The target is a phage head closure protein from Sphingomonas.

Target sequence: MPLRPGDLRQRVTIQEVSETLNAGGGKTKAWNDVATVWAQVTPSSGGEAFAQGVARNTQFYKVLIRYRAGVTPRNRMVWNGQPLNIRTCSDPDGTREALQMMAESGSPEPA

Starting binder sequence: SLEEVLRRLKADGFDVEDNGDGTLYVYIVVKPDRIVNIKIVFRDGVFTVIVRLPDGSYDPRRPLRSSDPDEVVEAVRRWARELQQ

The two are predicted to dock like this:
Amino acid sequence: MPLRPGDLRQRVTIQEVSETLNAGGGKTKAWNDVATVWAQVTPSSGGEAFAQGVARNTQFYKVLIRYRAGVTPRNRMVWNGQPLNIRTCSDPDGTREALQMMAESGSPEPA
Amino acid sequence: SLEEVLRRLKADGFDVEDNGDGTLYVYIVVKPDRIVNIKIVFRDGVFTVIVRLPDGSYDPRRPLRSSDPDEVVEAVRRWARELQQ
Repeated sequence: MPLRPGDLRQRVTIQEVSETLNAGGGKTKAWNDVATVWAQVTPSSGGEAFAQGVARNTQFYKVLIRYRAGVTPRNRMVWNGQPLNIRTCSDPDGTREALQMMAESGSPEPA
Repeated sequence: SLEEVLRRLKADGFDVEDNGDGTLYVYIVVKPDRIVNIKIVFRDGVFTVIVRLPDGSYDPRRPLRSSDPDEVVEAVRRWARELQQ
């Protein structure tokens, strides 16, 4: 199924991590904005997450955007001020029309 | 070039996304919650431009195939005005 533009009703900002040296000689991790794009954001079933022992206040989202290269689970998204940690990325039909992600809220930033 | 089209459309204030693989998506908000995409593919010196309506169908009245970036930018400007009426 081609991605329907009318389903892209949310704004998400894709971020990447960078590391910089701090004054103590250690590394500081920072999230930098890559792009702000239109997305479809759909909550995943909480019943499945609960049955698998996931914490009650962790919510999974399916996030669908126009295909773009370079997005991996090392990126994250921000949606309505809330960080969403990217767990999977796939091109659902292999046509480079869409990128589908499963993302998790309520977790610390990925390492 | 595709970079020229991207630069000019962004300078006009369009919401344009570069997919990193020779395709631009222009997002035209028709209603507060409705988007039309104008898809611009640049291959072998030729732009192919199509409009995807909110239901995902192609708009048969708005194709363009051109090697001229001016023609592409003008088509996007014209179609955006028409779609937002």

All structures and binding effects here are predictions from computer-modelled interfaces, not measurements.

## Variant 1: E17M

Under the E17M variant, interaction with the target is predicted to be disfavoured. In the parent sequence, E17 on the binder's first strand lies against target V37 and forms a salt bridge with target R68. Methionine offers a similar reach without the charge, and the variant cannot be placed reliably on the target. Loss of the carboxylate is a plausible cause, and E17 stays.

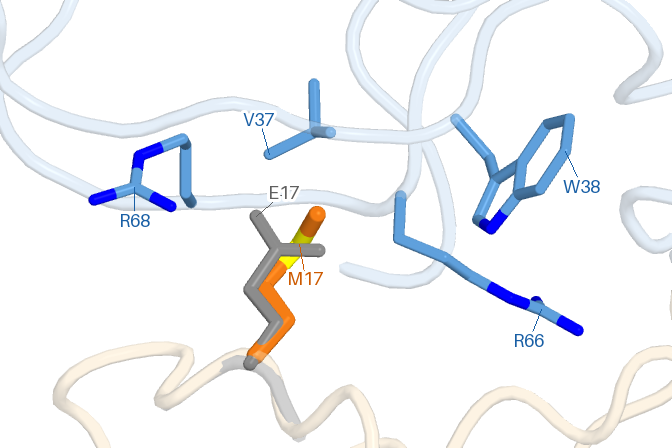
E17M is overlaid on the parent's pose beside target V37, W38, R66 and R68, with the old side chain gray, the new one orange and target residues blue. These views use one predicted model apiece and draw its polar contacts as dashes; the text follows the consensus of the predictions, so the two can differ.

## Variant 2: D21Y

The binder is altered by D21Y, and its predicted grip on the target tightens. This loop position trades a salt bridge with target R96 for packing against target Y67, A69 and R96, probably because the ring covers surface that aspartate cannot reach.

Elsewhere, binder E17 exchanges its salt bridge with target R68 for a hydrogen bond to the backbone of target W38, and binder Y25 gains a hydrogen bond to target E97. Contact with target L8 passes from binder I35 to Y27, while binder R34 no longer sits near the like charge of target R9. D21Y enters the parent sequence.

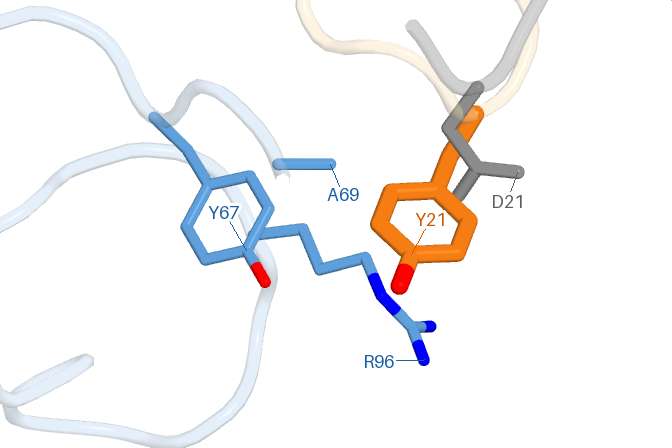
D21Y is shown with target Y67, A69 and R96.

## Variant 3: N19M

The N19M variant is expected to bind more weakly than the parent sequence. Binder N19, in a loop, rests against target Y67 and shares a backbone hydrogen bond with target A69. With methionine, no dependable bound arrangement emerges. The backbone atoms are the same, so a short polar side chain may help shape the loop that presents them. N19 is retained.

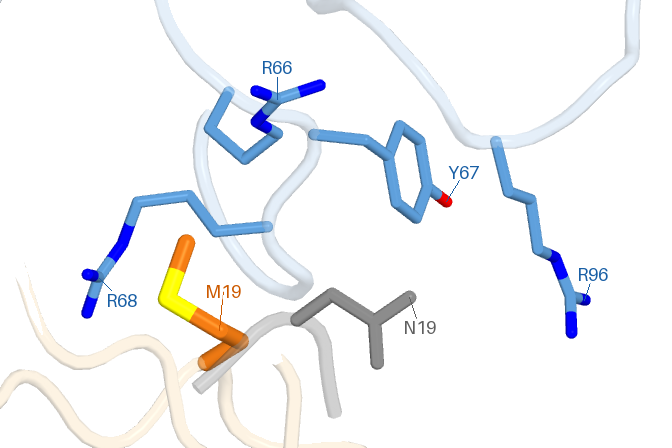
N19M is shown with target R66, Y67, R68 and R96.

## Variant 4: V30I

With V30I under evaluation, the binder is modelled to hold the target about as tightly as the parent sequence does. Neither valine nor isoleucine at this second-strand position makes lasting contact with the target, so the extra carbon appears to add nothing to the interface. V30 stays.

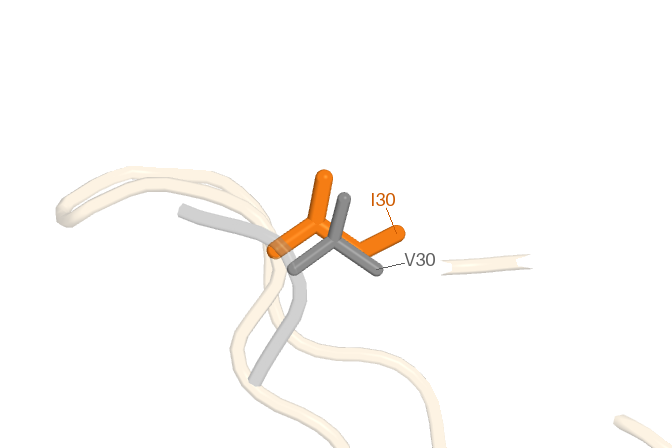
V30I is shown with no target residue close enough to be drawn.

## Variant 5: D15E

Under D15E, the predicted interaction is essentially unaffected. Binder D15, on the first strand, forms a salt bridge with target R11 and a hydrogen bond to target W38. Glutamate keeps both and also leans against W38, without evident benefit. The acidic group seems to matter more than the length of its tether, and the parent sequence keeps D15.

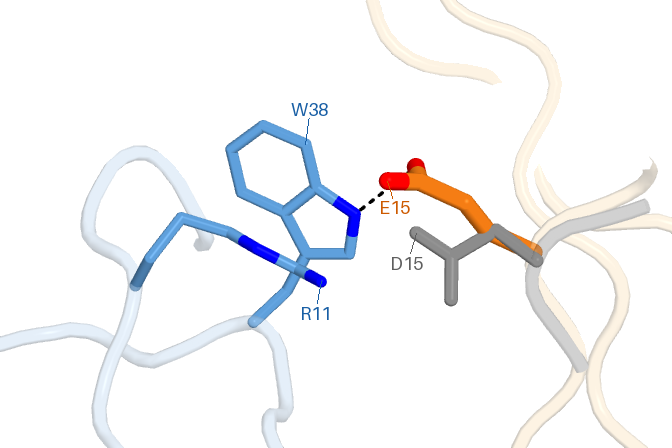
D15E is shown with target R11 and W38.

## Variant 6: G20V

The G20V substitution loosens the binder's computed grip. Binder G20 only grazes target A69, whereas valine has no consistent target contact and the binder sits differently. Glycine allows backbone angles that a branched residue resists, so valine may distort the loop between binder N19 and Y21. The substitution is dropped.

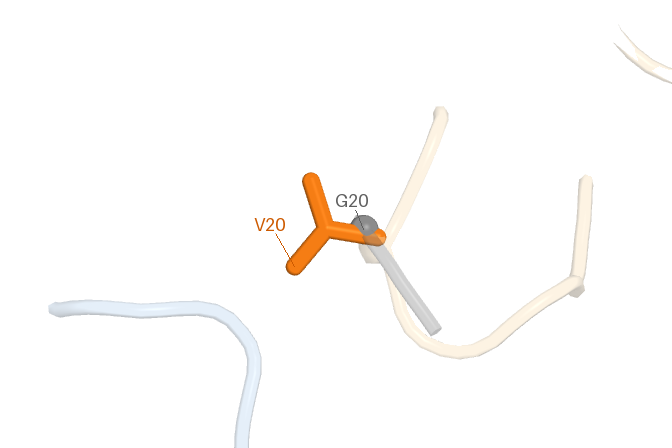
G20V is shown with the old binder laid onto the new pose and no target residue near enough to draw.

## Variant 7: P54Y

Weaker binding than the parent sequence is predicted for P54Y. The backbone of this binder loop residue hydrogen-bonds to the backbone of target G6 both before and after, so the contacts do not explain the decline. Proline may help by stiffening the loop, and it is kept.

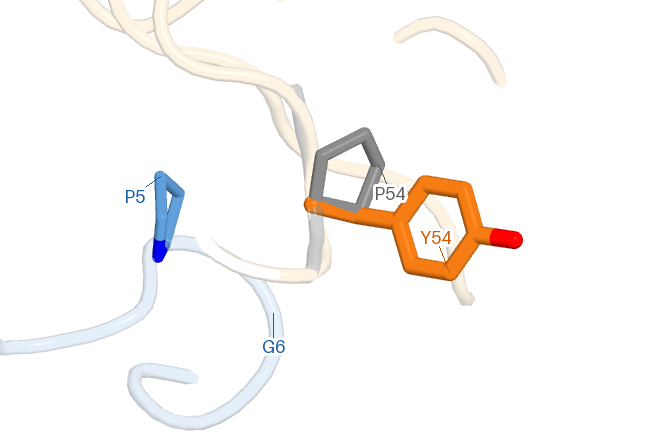
P54Y is shown with target P5 and G6.

## Variant 8: Y21Q

Here the substitution is Y21Q, and the result is a looser predicted binder than the parent sequence. Glutamine still meets target A69 and forms a hydrogen bond to target R96, but gives up the tyrosine's packing against target Y67 and R96. Taken with the earlier aspartate, this suggests that the site rewards broad coverage by a ring over a polar link to the arginine. Y21 remains.

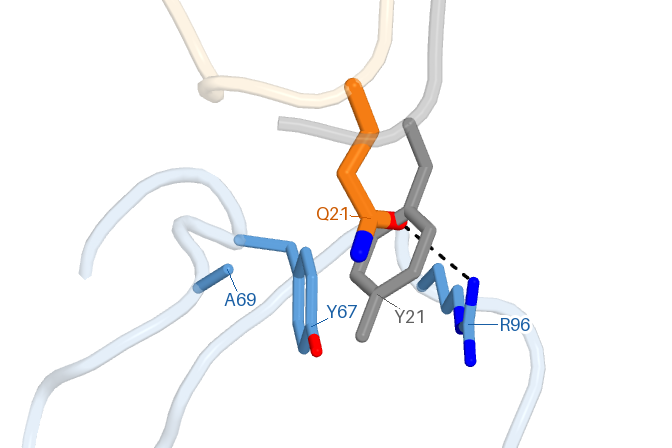
Y21Q is shown with target Y67, A69 and R96.

## Variant 9: E17Y+R52K

Under E17Y+R52K, interaction with the target is predicted to be strongly disfavoured. In the parent sequence, E17 touches target V37 and hydrogen-bonds to the backbone of target W38, while R52 on the fourth strand merely brushes target P5. The variant has no trustworthy placement. Position 17 is the likelier cause given E17M, but the two effects cannot be separated. Neither substitution is kept.

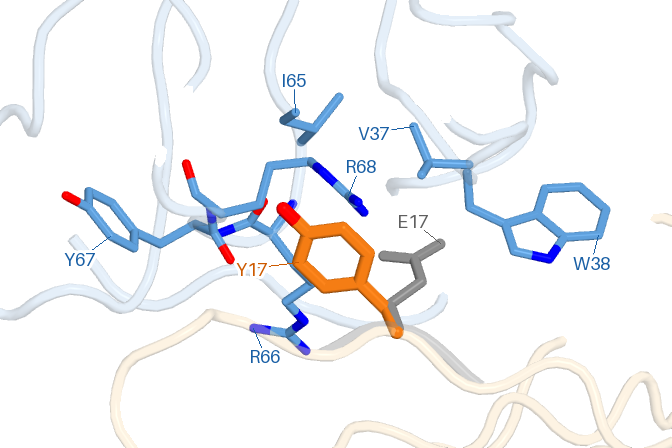
E17Y is overlaid on the parent's pose with target V37, W38, I65, R66, Y67 and R68.

## Variant 10: Y27M

The binder is altered by Y27M, and its modelled grip loosens sharply. Binder Y27, on the second strand, lies against target L8 and W38. Methionine is also suited to nonpolar surfaces, yet the bound geometry becomes uncertain. Hydrophobic character alone apparently cannot stand in for this tyrosine, and the parent sequence is unchanged.

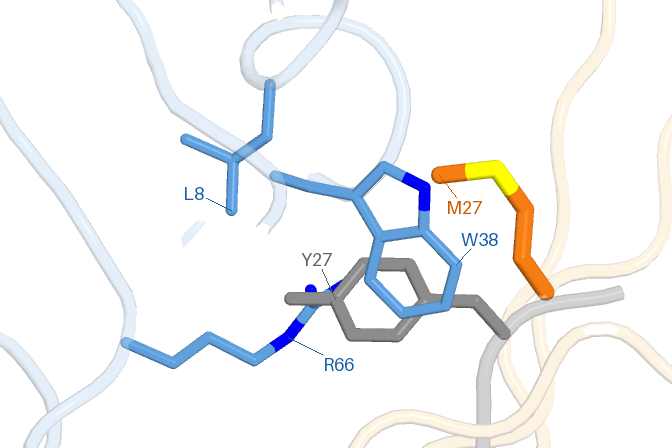
Y27M is shown with target L8, W38 and R66.

## Variant 11: E17I

The E17I variant is expected to show weaker binding than the parent sequence. Isoleucine generally suits a strand and could in principle sit against target V37, but its side chain cannot hydrogen-bond to the backbone of target W38. No convincing complex is obtained, which again points to a role for the glutamate's polar end. E17 is kept.

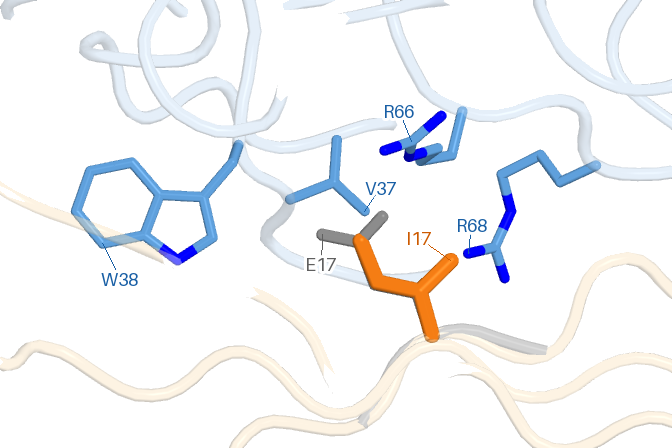
E17I is overlaid on the parent's pose with target V37, W38, R66 and R68.

## Variant 12: Y27L

Evaluating Y27L gives a looser predicted binder than the parent sequence. A shorter, branched side chain replaces the ring that meets target L8 and W38, and the binder's position on the target is left unresolved. As with methionine, a sizeable aliphatic group seems a poor match here. Leucine is not carried forward.

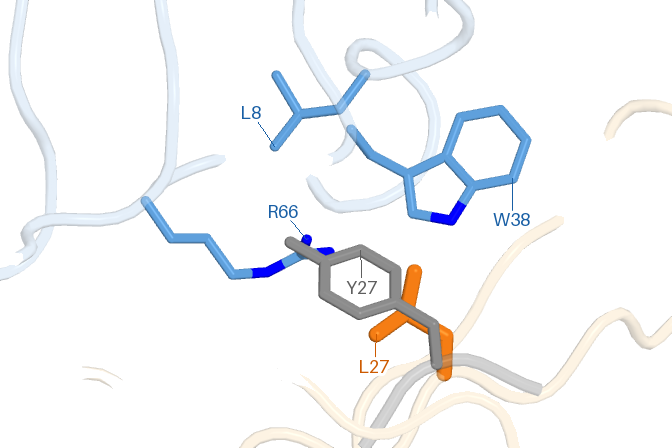
Y27L is shown with target L8, W38 and R66.

## Variant 13: N19D

Under N19D, the computed interaction is about the same as before. Aspartate preserves both the contact with target Y67 and the backbone hydrogen bond with target A69, although binder Y25 loses its hydrogen bond to target E97. Aspartate closely matches asparagine in shape, unlike methionine, so compactness and polarity probably count for more than charge. N19 stays.

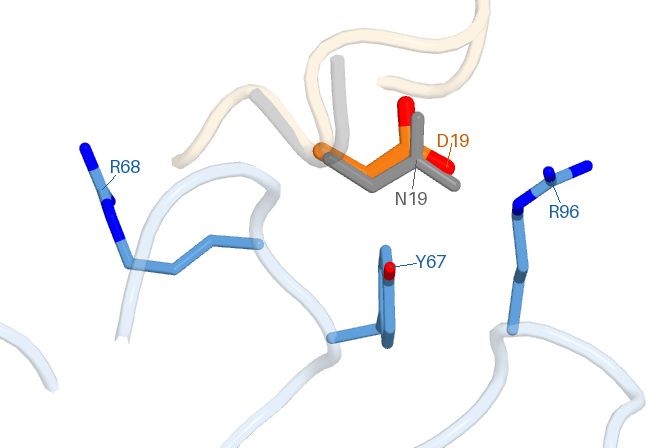
N19D is shown with target Y67, R68 and R96.

## Variant 14: R52L

The R52L substitution tightens the binder's predicted grip. Where arginine only skims target P5 from the fourth strand, leucine settles against it. A nonpolar side chain plausibly suits the proline ring better, and shedding a positive charge near this arginine-rich surface may also help. R52L joins the parent sequence.

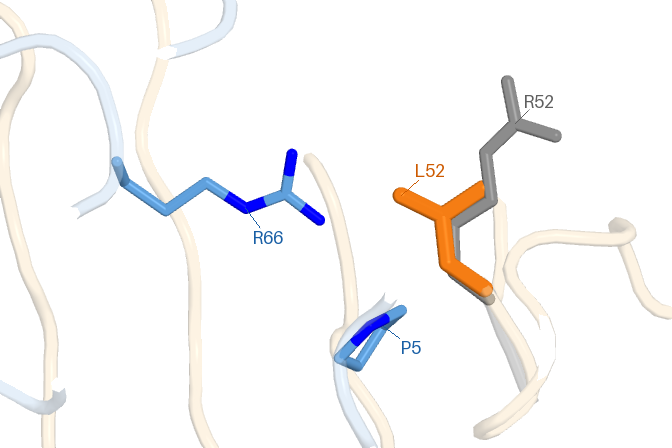
R52L is shown with target P5 and R66.

## Variant 15: Y27R

The Y27R variant is expected to bind more strongly than the parent sequence. Arginine maintains contact with target W38 and adds a hydrogen bond to the backbone of target L8, which neither a methionine nor a leucine side chain can offer.

Other contacts shift too. Binder Y21 gains a hydrogen bond to target R96, and target R9 now hydrogen-bonds with the backbone of binder P32 and touches binder I35. Meanwhile, binder D15 loses its salt bridge with target R11, and binder N19 loses its contacts with target Y67 and A69. The gain may therefore reflect the whole rearrangement. Y27R is carried forward.

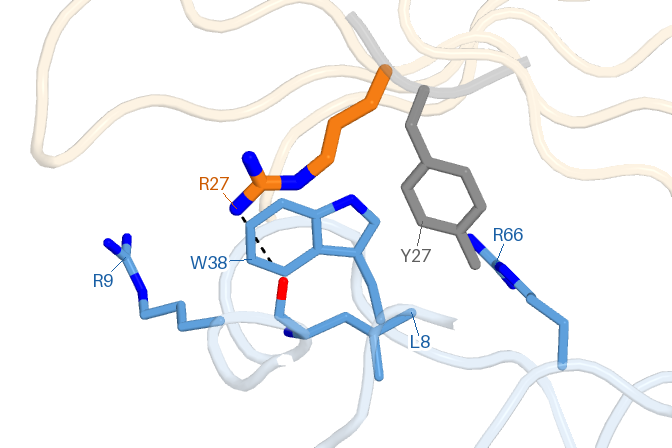
Y27R is shown with target L8, R9, W38 and R66.

## Variant 16: E17L

With E17L, the result is a far looser binder than the parent sequence, as modelled. The glutamate's contact with target V37 and hydrogen bond to target W38 give way to a complex too uncertain to interpret. Leucine thus follows methionine and isoleucine, supporting the inference that nonpolar contact is not enough at this position. E17 is retained.

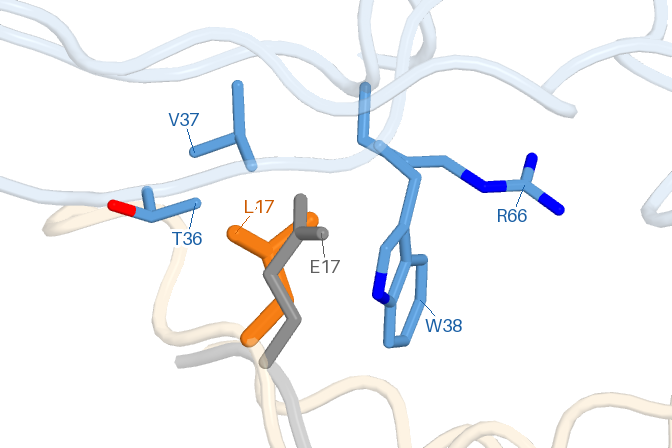
E17L is shown with target T36, V37, W38 and R66.

## Variant 17: R27A+N37Q

Under R27A+N37Q, interaction with the target is predicted to be favoured. Binder A27 gives up the hydrogen bond to target L8 and scarcely reaches target W38. On the third strand, binder Q37 keeps the asparagine's contact with target P5 and hydrogen bond to target R66, and its longer chain also lies along R66.

Binder D15 regains its salt bridge with target R11, and binder N19 recovers its contacts with target Y67 and A69. The hydrogen bond from binder Y21 to target R96 disappears, as do the links from binder P32 and I35 to target R9. Added packing, restored contacts or both could explain the gain, so neither substitution can be credited alone. Both enter the parent sequence.

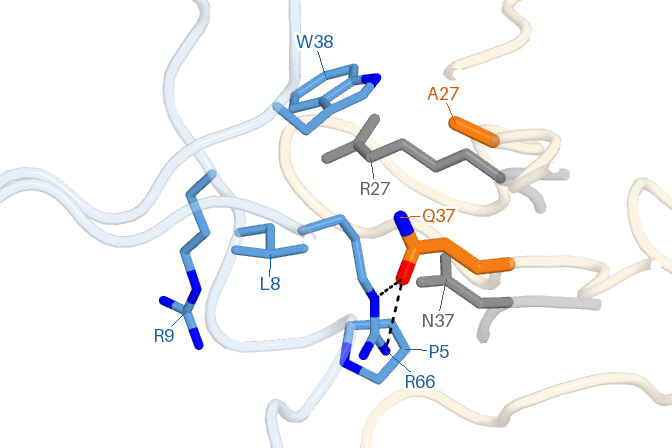
R27A+N37Q is shown with target P5, L8, R9, W38 and R66.

## Variant 18: K39N

The binder is altered by K39N, and its predicted grip is greatly loosened. Binder K39, on the third strand, forms a salt bridge with target E97. Asparagine is shorter and neutral, and no reliable binding mode is found with it. The lysine's charge, reach or both appear important, and K39 stays.

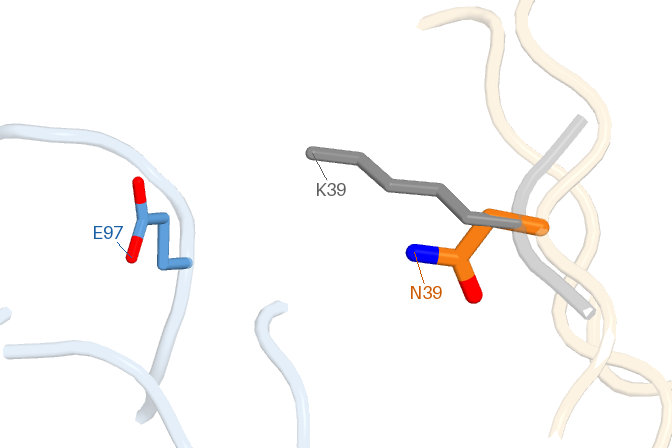
K39N is shown with target E97.

## Variant 19: D55E

The D55E variant is expected to bind on par with the parent sequence. At this binder loop position, either acid makes only glancing contact with target R4, so the added length brings no firm interaction. D55 is kept.

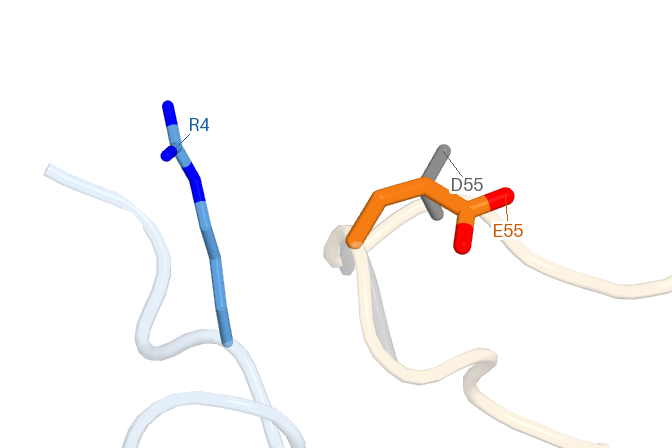
D55E is shown with target R4.

## The resulting design

The best design is variant 17, which differs from the start by D21Y+Y27A+N37Q+R52L. It is predicted to bind far better than the starting binder, and its interface is modelled with confidence.

Final binder sequence: SLEEVLRRLKADGFDVEDNGYGTLYVAIVVKPDRIVQIKIVFRDGVFTVIVLLPDGSYDPRRPLRSSDPDEVVEAVRRWARELQQ

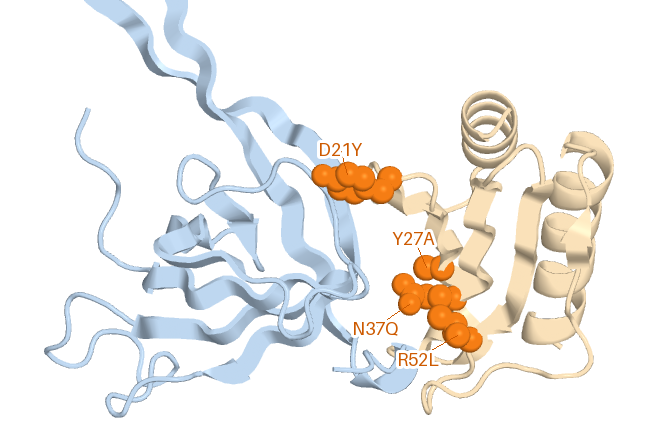
The whole final complex is shown with the target pale blue, the binder pale orange and the side chains that differ from the start as orange spheres.

## What this target wants from a binder

The predictions favour a set of polar anchors: either acid at binder position 15 for target R11 and W38, glutamate at 17 for target V37 and the W38 backbone, and lysine at 39 for target E97. In the loops, they favour asparagine or aspartate at 19, glycine at 20 and proline at 54, possibly because these support the backbone hydrogen bonds to target A69 and G6.

Around those anchors, they favour close packing, even on this arginine-rich face. Tyrosine at 21 covers target Y67, A69 and R96 and outperforms a salt-bridging aspartate, while leucine at 52 suits target P5. Glutamine at 37 spans target P5 and R66, though it is assessed only together with alanine at 27. Binder Y25 meets target R66 and E97, and binder I35 meets target P5, L8 and W38, but alternatives to both are untested.

The predictions argue against hydrophobic replacements at 17, methionine at 19, valine at 20, glutamine at 21, asparagine at 39 and tyrosine at 54. Position 27 follows no simple size rule: methionine and leucine fall below tyrosine, arginine improves on it, and alanine paired with Q37 does better still. Conservative substitutions at 30 and 55, away from the interface or at its edge, offer no predicted advantage.